The target is an Hpt domain-containing protein from Cryobacterium, possibly a single domain of the full protein. Its binding site is a helical surface where hydrophobic side chains lie among polar and charged ones.

Target sequence: MTREEGAHLEQAALRDLDEQLGGDSVPQQRFVGDFVALWGVRTERLERALDHAHLHDADVVLLSIRSTSRMLGAVRLEAEAALMHRAVLRGDVSVARAHLPRLCSLGTEACRDLKAHFSL

The binder is a nanobody, which starts as: QVQLVESGGGSAQPGGSLRLSCAVSGSIANIEAMGWFRQAPGKQRELVARIFHAPETINYADSVKGRFTISRDNGWNTVYLQSNSLKPEDSAVYYCNVGKLSAPLFELKTYWGQGTQVTVSS

Here is the predicted structure of the unmutated complex.
Amino acid sequence: MTREEGAHLEQAALRDLDEQLGGDSVPQQRFVGDFVALWGVRTERLERALDHAHLHDADVVLLSIRSTSRMLGAVRLEAEAALMHRAVLRGDVSVARAHLPRLCSLGTEACRDLKAHFSL
Amino acid sequence: QVQLVESGGGSAQPGGSLRLSCAVSGSIANIEAMGWFRQAPGKQRELVARIFHAPETINYADSVKGRFTISRDNGWNTVYLQSNSLKPEDSAVYYCNVGKLSAPLFELKTYWGQGTQVTVSS
């Protein structure tokens, strides 16, 4: 399997993002840049929330990851976050934590592809 | 910039029903989820029911599935919880919760109501 499979970005989602942001390229670049810049902080916050069983914090982070991944067309990242999110909503911390390595890998790949696509 | 006002709480007998409402005012753009959580004394706040925006899906806590129904109006201005077949263990403060992405940075923020007490006698 190629690296492109893991970080594939749907072009339709990127066009929809532009529409959602009013068609101005400055907000789109800002949104993408913030996603990339905040990825590490979000994964650290998620890991700490799971370590302390702070399930509301985990819920908030995962909702944000799912929403932003959907908007960016990062379909594999959104799917992994959704699996993890369902475990958090059931209170199953150990299952949720088991998804963290793949979530982080997919997010890092998405960030790399976004940087290349938008020349960040 | 979102205010949440719960109503409909109160006392019920076991097997009874209550309908909770949460009025959402202010900016409702970019709502990603809304629903209900509850907290009994000495326990962590727990999910009861939540509607996610796109695709629209609903999650229920296992303890309420089949007894409680969450719904909303078409404009996302009000979310409802129809709570049927109430049990003493349903007694708690019920909180409305809205998660929305704040433009332009799309940071997720959550907003909570003040809570409404539901008490089911035994």
């Amino acid at each position: 399997m190629t690296r492109e499979e893991g970080a594939h970005l749907e072009q339709a989602a990127l066009r929809d993002l532009d529409e959602q942001l009013g068609g101005d390229s400055v907000p789109q670049q800002r949104f993408v840049g913030d996603f990339v810049a905040l990825w590490g902080v979000r994964t650290e916050r998620l890991e700490r929330a799971l370590d302390h069983a702070h399930l509301h914090d985990a819920d908030v982070v995962l909702l944000s990851i799912r929403s932003t991944s959907r908007m960016l067309g990062a379909v594999r990242l959104e799917a992994e976050a959704a699996l993890m999110h369902r475990a958090v909503l059931r209170g199953d911390v150990s299952v949720a934590r088991a998804h963290l390595p793949r979530l982080c890998s997919l997010g890092t790949e998405a960030c790399r592809d976004l940087k290349a696509h938008f020349s960040l | 910039q979102v205010q949440l006002v719960e109503s409909g709480g109160g006392s019920a007998q076991p097997g009874g029903s209550l309908r909770l409402s949460c009025a959402v005012s202010g900016s409702i753009a970019n709502i990603e989820a809304m629903g209900w959580f509850r907290q009994a004394p000495g326990k962590q706040r727990e999910l009861v029911a939540r509607i996610f925006h796109a695709p629209e899906t609903i999650n229920y806590a296992d303890s309420v599935k089949g007894r409680f129904t969450i719904s909303r109006d078409n404009g996302w201005n009000t979310v409802y919880l129809q709570s049927n077949s109430l049990k003493p263990e349903d007694s708690a403060v019920y909180y409305c919760n809205v998660g929305k992405l704040s433009a332009p940075l799309f940071e997720l923020k959550t907003y909570w109501g003040q809570g409404t007490q539901v008490t089911v006698s035994s």

Residues are numbered sequentially along each chain, not by an antibody scheme. All structures and effects on binding here are computed predictions, not measurements.

What happens to binding in the L101N candidate? It is predicted to go down. In the starting design, L101 in the CDR3 loop only grazes target M71, yet with asparagine the binder cannot be placed reliably. Hydrophobic character may matter here, though so faint a contact explains little.

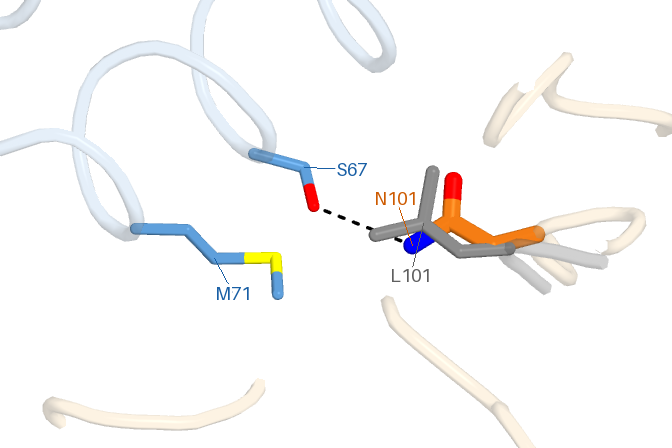
L101N near target S67 and M71, with the old side chain gray, the new one orange and target residues blue. Dashes in these pictures mark polar contacts in a single prediction; some don't hold up in repeat predictions, and the text doesn't count them.

Should I worry that R50Q+L108Y might hurt binding? Yes, binding is predicted to worsen. R50 in CDR2 forms a salt bridge with target D59, and L108 in CDR3 rests against target V60, L63 and S64. The candidate has no dependable bound structure, and the lost charge, the bulky ring or both could be responsible.

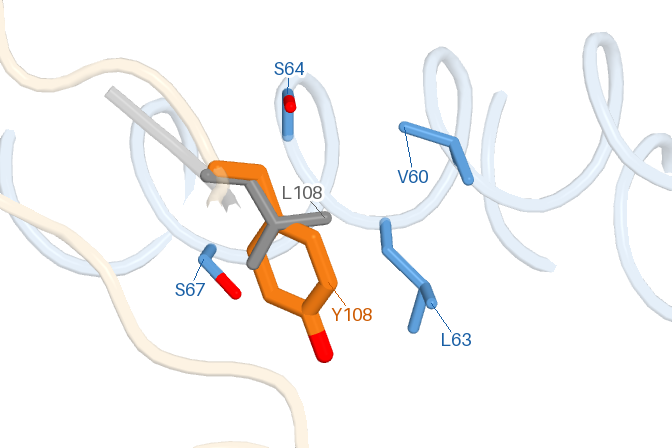
L108Y beside target V60, L63, S64 and S67.

What's the binding verdict on A33V+F106G? No real change is predicted, so the starting design stays. In CDR1, valine only brushes target L63, which alanine packs against. In CDR3, glycine gives up the ring's contact with target F31 but makes a backbone hydrogen bond to target R42, while binder L108 gains one to target S64. These gains may offset the lost packing.

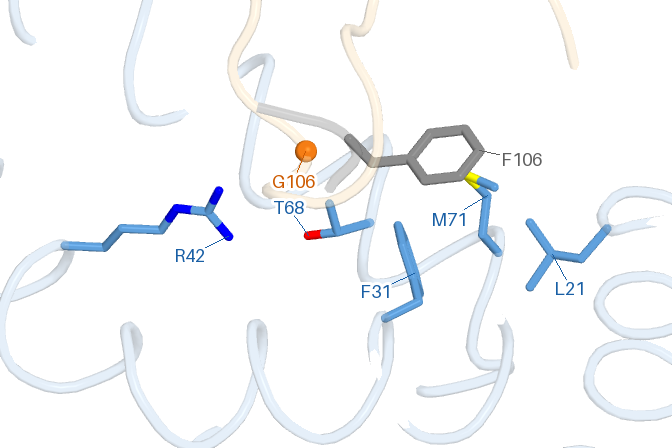
F106G among target L21, F31, R42, T68 and M71.

With L108I+T110Q, does the binder become less sticky? No, it is predicted to become far stickier, and this candidate is now the running best. In CDR3, isoleucine keeps leucine's contacts with target L63 and S64, lets go of V60 and adds a backbone hydrogen bond to S64. Where threonine only skims target H56 and V60, the longer glutamine lies against V60 and hydrogen-bonds to target D59. Binder E107 also gains a salt bridge with target R45. Better fit and longer polar reach may both help, but neither substitution is tested alone.

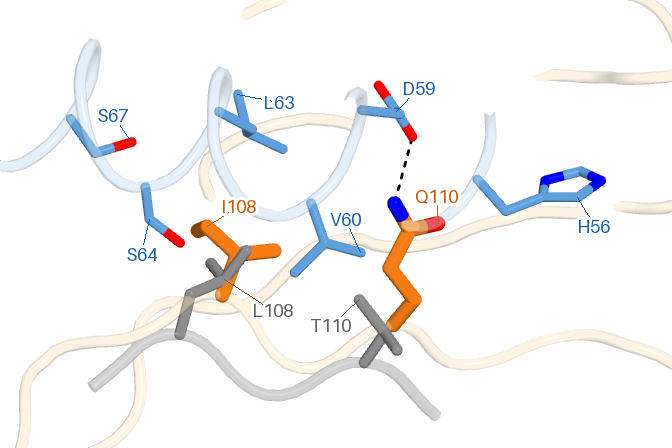
L108I+T110Q with target H56, D59, V60, L63 and S64.

Does R50N+I108W bind more tightly than the running best? No, far less tightly by prediction, and no reliable binding position emerges. Asparagine removes the charge that pairs with target D59, and tryptophan may be too large for isoleucine's place against target L63 and S64. The two effects cannot be separated.

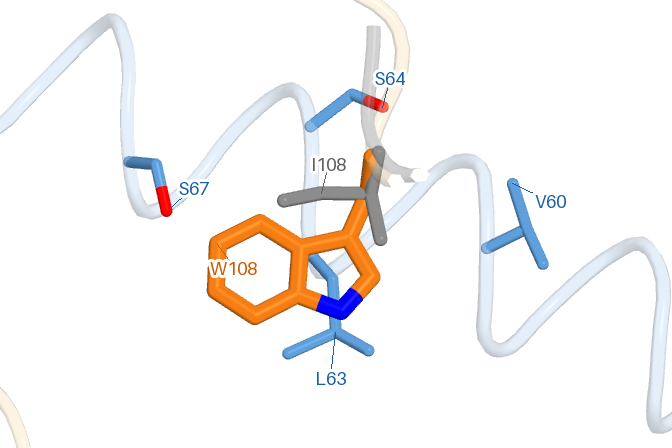
I108W beside target V60, L63, S64 and S67.

Is A33L+F52I likely to strengthen binding? No, it is expected to weaken it. Leucine at 33 still meets target L63. In CDR2, however, the F52 ring spans target L63, R66 and H85, while isoleucine reaches only L63. Contacts elsewhere are both gained and lost, so the narrower coverage is only one plausible cause.

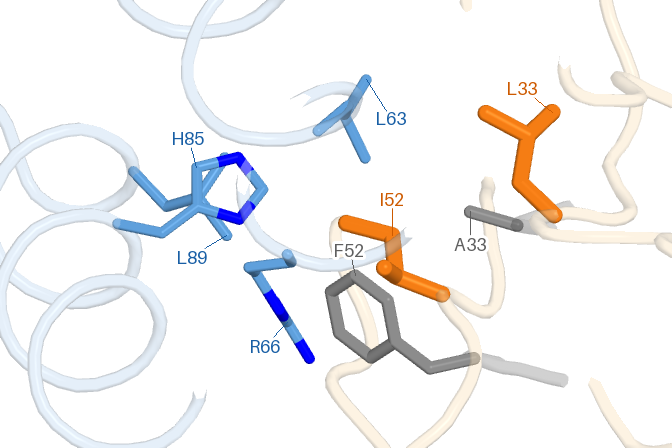
A33L+F52I with target L63, R66, H85 and L89.

What does I31L do to binding? The prediction is that it stays put, and the substitution is not kept. Neither side chain at this CDR1 position holds a lasting contact with the target, which probably explains the indifference.

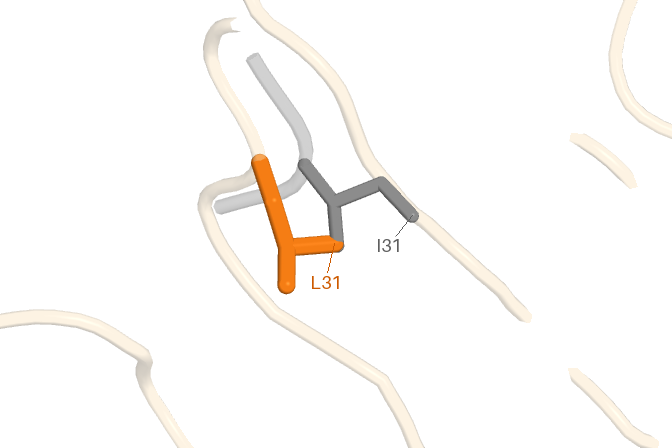
I31L, with no target residue close enough to draw.

I'm worried R50G+G99K might wreck binding. Should I be? No, modelled binding is about the same, and the running best stands. Glycine at 50 loses the salt bridge to target D59, but lysine at the previously idle CDR3 position 99 forms its own and touches target L63. Binder Q110 loses its hydrogen bond to target D59, while some packing appears elsewhere. The positive charge can apparently come from either loop.

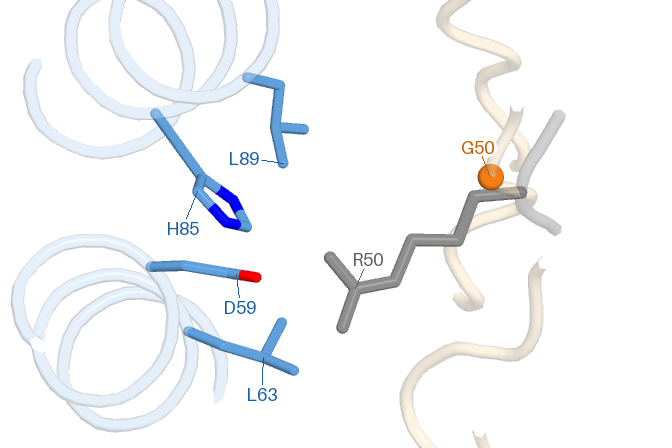
R50G near target D59, L63, H85 and L89.

What's the verdict on A54V? Indifferent: predicted binding hardly moves, so alanine stays. Both residues at this CDR2 position lean on target R70 and make a backbone hydrogen bond to it, so valine's extra bulk seems to add nothing.

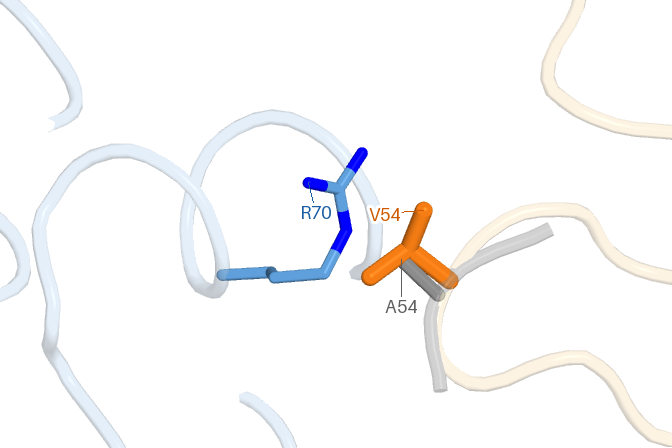
A54V next to target R70.

Does L101Y+F106Y make the binder less sticky? Yes, it is computed to be less sticky. In the running best, L101 lies against target S67, T68 and M71, and tyrosine retains only M71. Tyrosine at 106 keeps target F31 and adds L21, but binder L105 loses its backbone hydrogen bond to target R42. The losses may outweigh the new contacts.

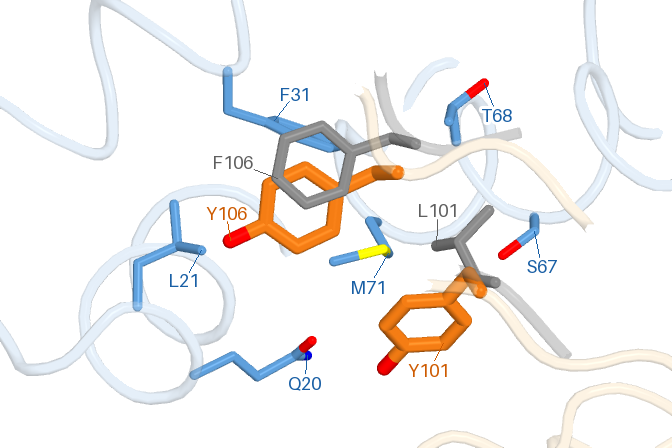
L101Y+F106Y with target L21, F31, S67, T68 and M71.

Does G99R hold the target more tightly than the running best does? No, about as tightly in the prediction, and it is not carried forward. Unlike glycine, arginine forms a salt bridge with target D59, but the binder shifts and trades contacts elsewhere. With binder R50 already present, another positive charge may be redundant.

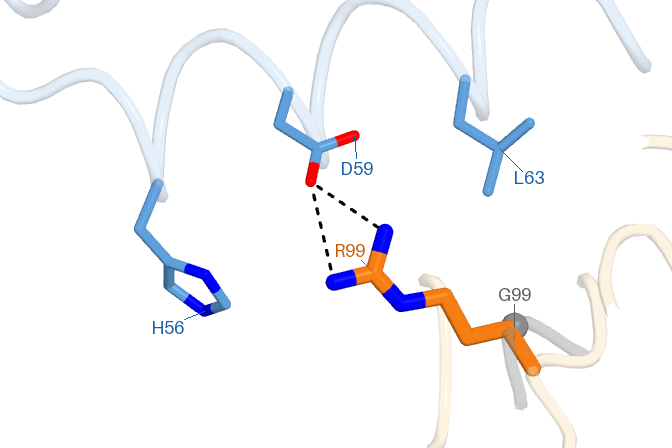
G99R near target H56, D59 and L63.

Is R50Y+I108L likely to improve binding? No, it is predicted to weaken it greatly, leaving no trustworthy bound arrangement. Tyrosine cannot replace arginine's salt bridge to target D59, and leucine undoes the earlier substitution beside target L63 and S64. Since the starting design binds in a defined position with leucine in the model, the uncompensated charge loss is a reasonable suspect, though unproven.

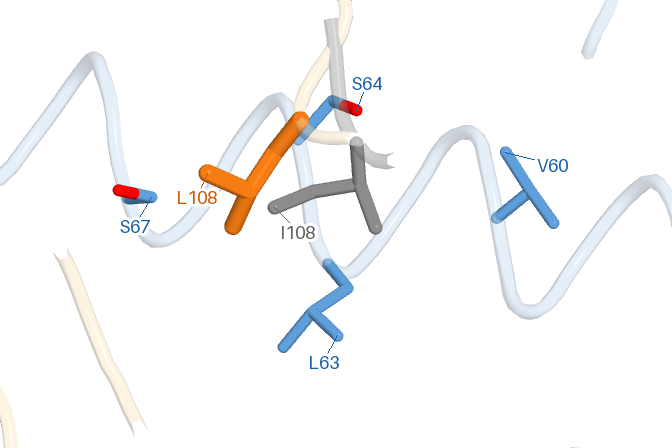
I108L beside target V60, L63, S64 and S67.

What happens to binding with F52L+A54V? It is expected to fall. Leucine barely reaches target L63, R66 and H85, all of which phenylalanine covers. Valine still touches target R70 but lacks the backbone hydrogen bond, and binder Q110 loses its bond to target D59. Because A54V alone is neutral, losing the ring is the likelier cause.

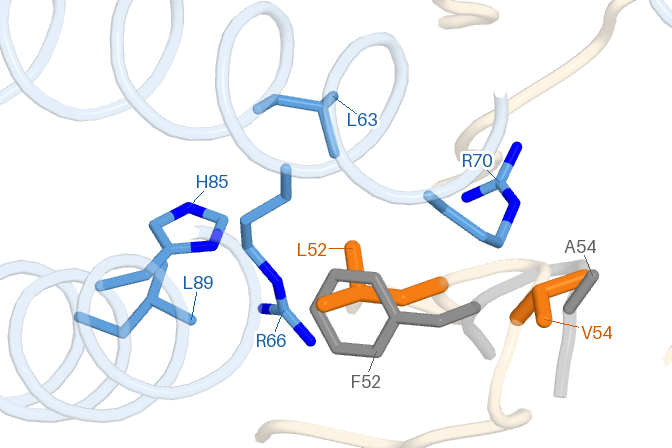
F52L+A54V with target L63, R66, R70, H85 and L89.

Is there reason to worry about F106L+I108T? Yes, predicted binding worsens sharply. Leucine at 106 keeps target F31 and adds D34, F35 and T68, while threonine stays against target L63 and swaps packing on S64 for extra hydrogen bonds. These local contacts do not explain the drop. Possible costs are a polar group on a largely hydrophobic patch and the loss of binder E32's salt bridge with target R70.

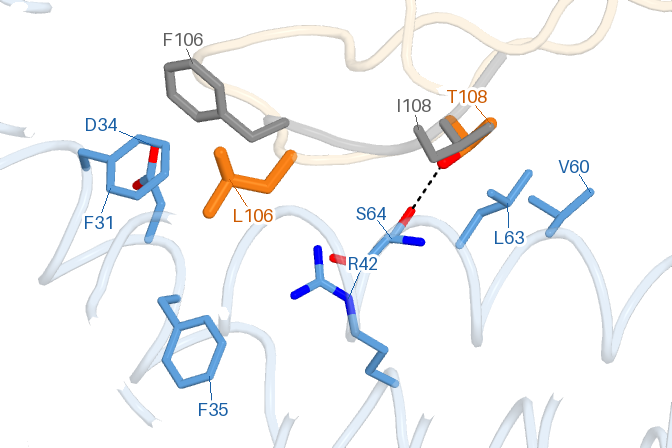
F106L+I108T with target F31, D34, F35, R42, L63 and S64.

What's the binding verdict on A103L+P104I? Favorable: stronger binding is predicted, and this becomes the running best. In CDR3, alanine at 103 has no stable contact, whereas leucine reaches the hydrophobic target residues L21 and F31. Proline at 104 just skims target D34, and isoleucine finds no steady partner. The new leucine packing is a plausible source of the gain, though removing proline may also let the loop settle differently.

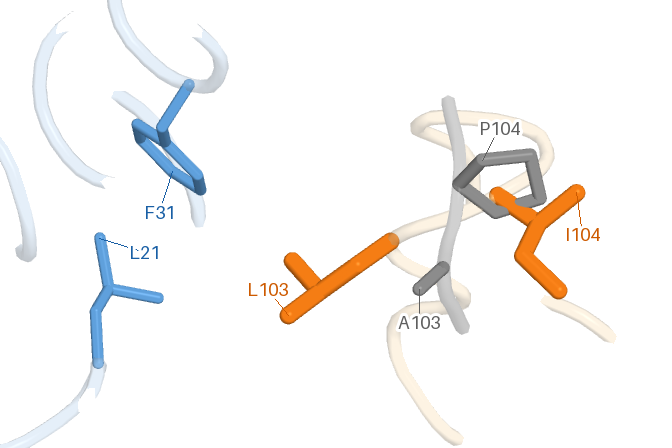
A103L+P104I near target L21 and F31.

With Q110E, does the binder lose stickiness? No, it is modelled as stickier, making this the running best. By now glutamine only brushes target H56, D59 and V60. Glutamate hydrogen-bonds to target H56 and sits against both H56 and V60, and the binder's framework F37 joins it on that histidine. A carboxylate is a good acceptor for a histidine NH, which may explain the gain despite some contacts lost elsewhere.

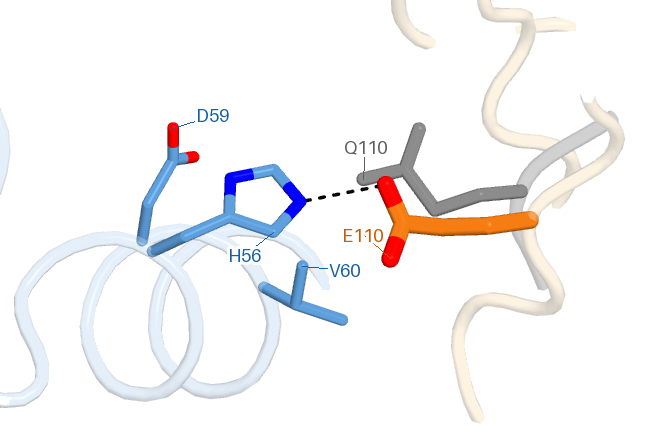
Q110E with target H56, D59 and V60.

Does I108V+E110N bind more tightly than the running best? No, it is predicted to bind less tightly. The smaller valine keeps target L63 and S64 but no longer reaches V60. The shorter, neutral asparagine loses the hydrogen bond to target H56 and makes only glancing contact, and binder F37 leaves that histidine too. Both side chains may simply be too short.

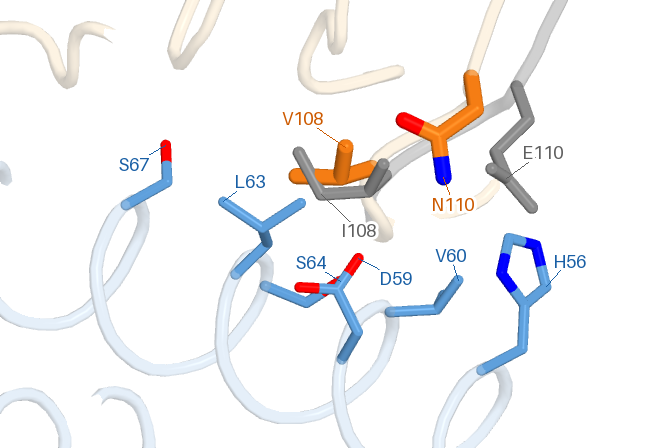
I108V+E110N with target H56, D59, V60, L63 and S64.

Which design comes out best overall? It carries A103L+P104I+L108I+T110E, has a confidently modelled interface and is predicted to bind far better than the start.

Final sequence: QVQLVESGGGSAQPGGSLRLSCAVSGSIANIEAMGWFRQAPGKQRELVARIFHAPETINYADSVKGRFTISRDNGWNTVYLQSNSLKPEDSAVYYCNVGKLSLILFEIKEYWGQGTQVTVSS

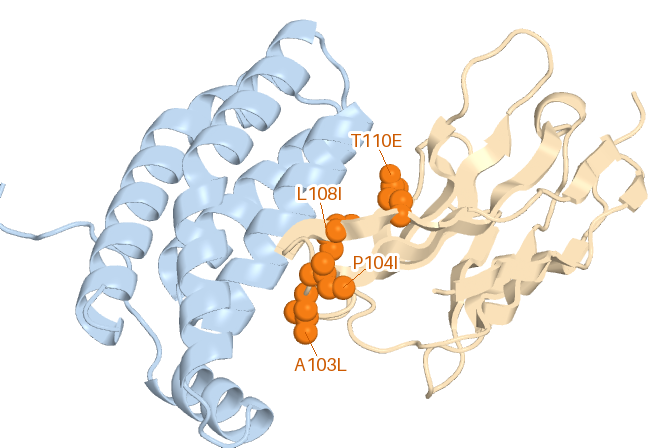
The whole final complex, with the target pale blue, the binder pale orange and side chains that differ from the start as orange spheres.

So what does this target want from a binder? The predictions favor hydrophobic packing ringed by matched charges. At the center, binder I108 covers target V60, L63 and S64, and aromatic F52 covers target L63, H85 and L89. Hydrophobic binder residues L101, L103 and F106 share the patch around target F31, T68 and M71, although one candidate tolerates losing the 106 ring. Around them, binder glutamates at 32, 107 and 110 meet target R70, R45 and H56 respectively, and a positive side chain at 50, or alternatively 99, pairs with target D59.

The predictions disfavor candidates that leave target D59 without a positive partner, replace binder F52 with an aliphatic residue, or put asparagine at 101. Candidates with aromatic, polar or smaller residues at 108, tyrosines at 101 and 106, or asparagine at 110 also fare worse, though each of those warnings comes from paired substitutions.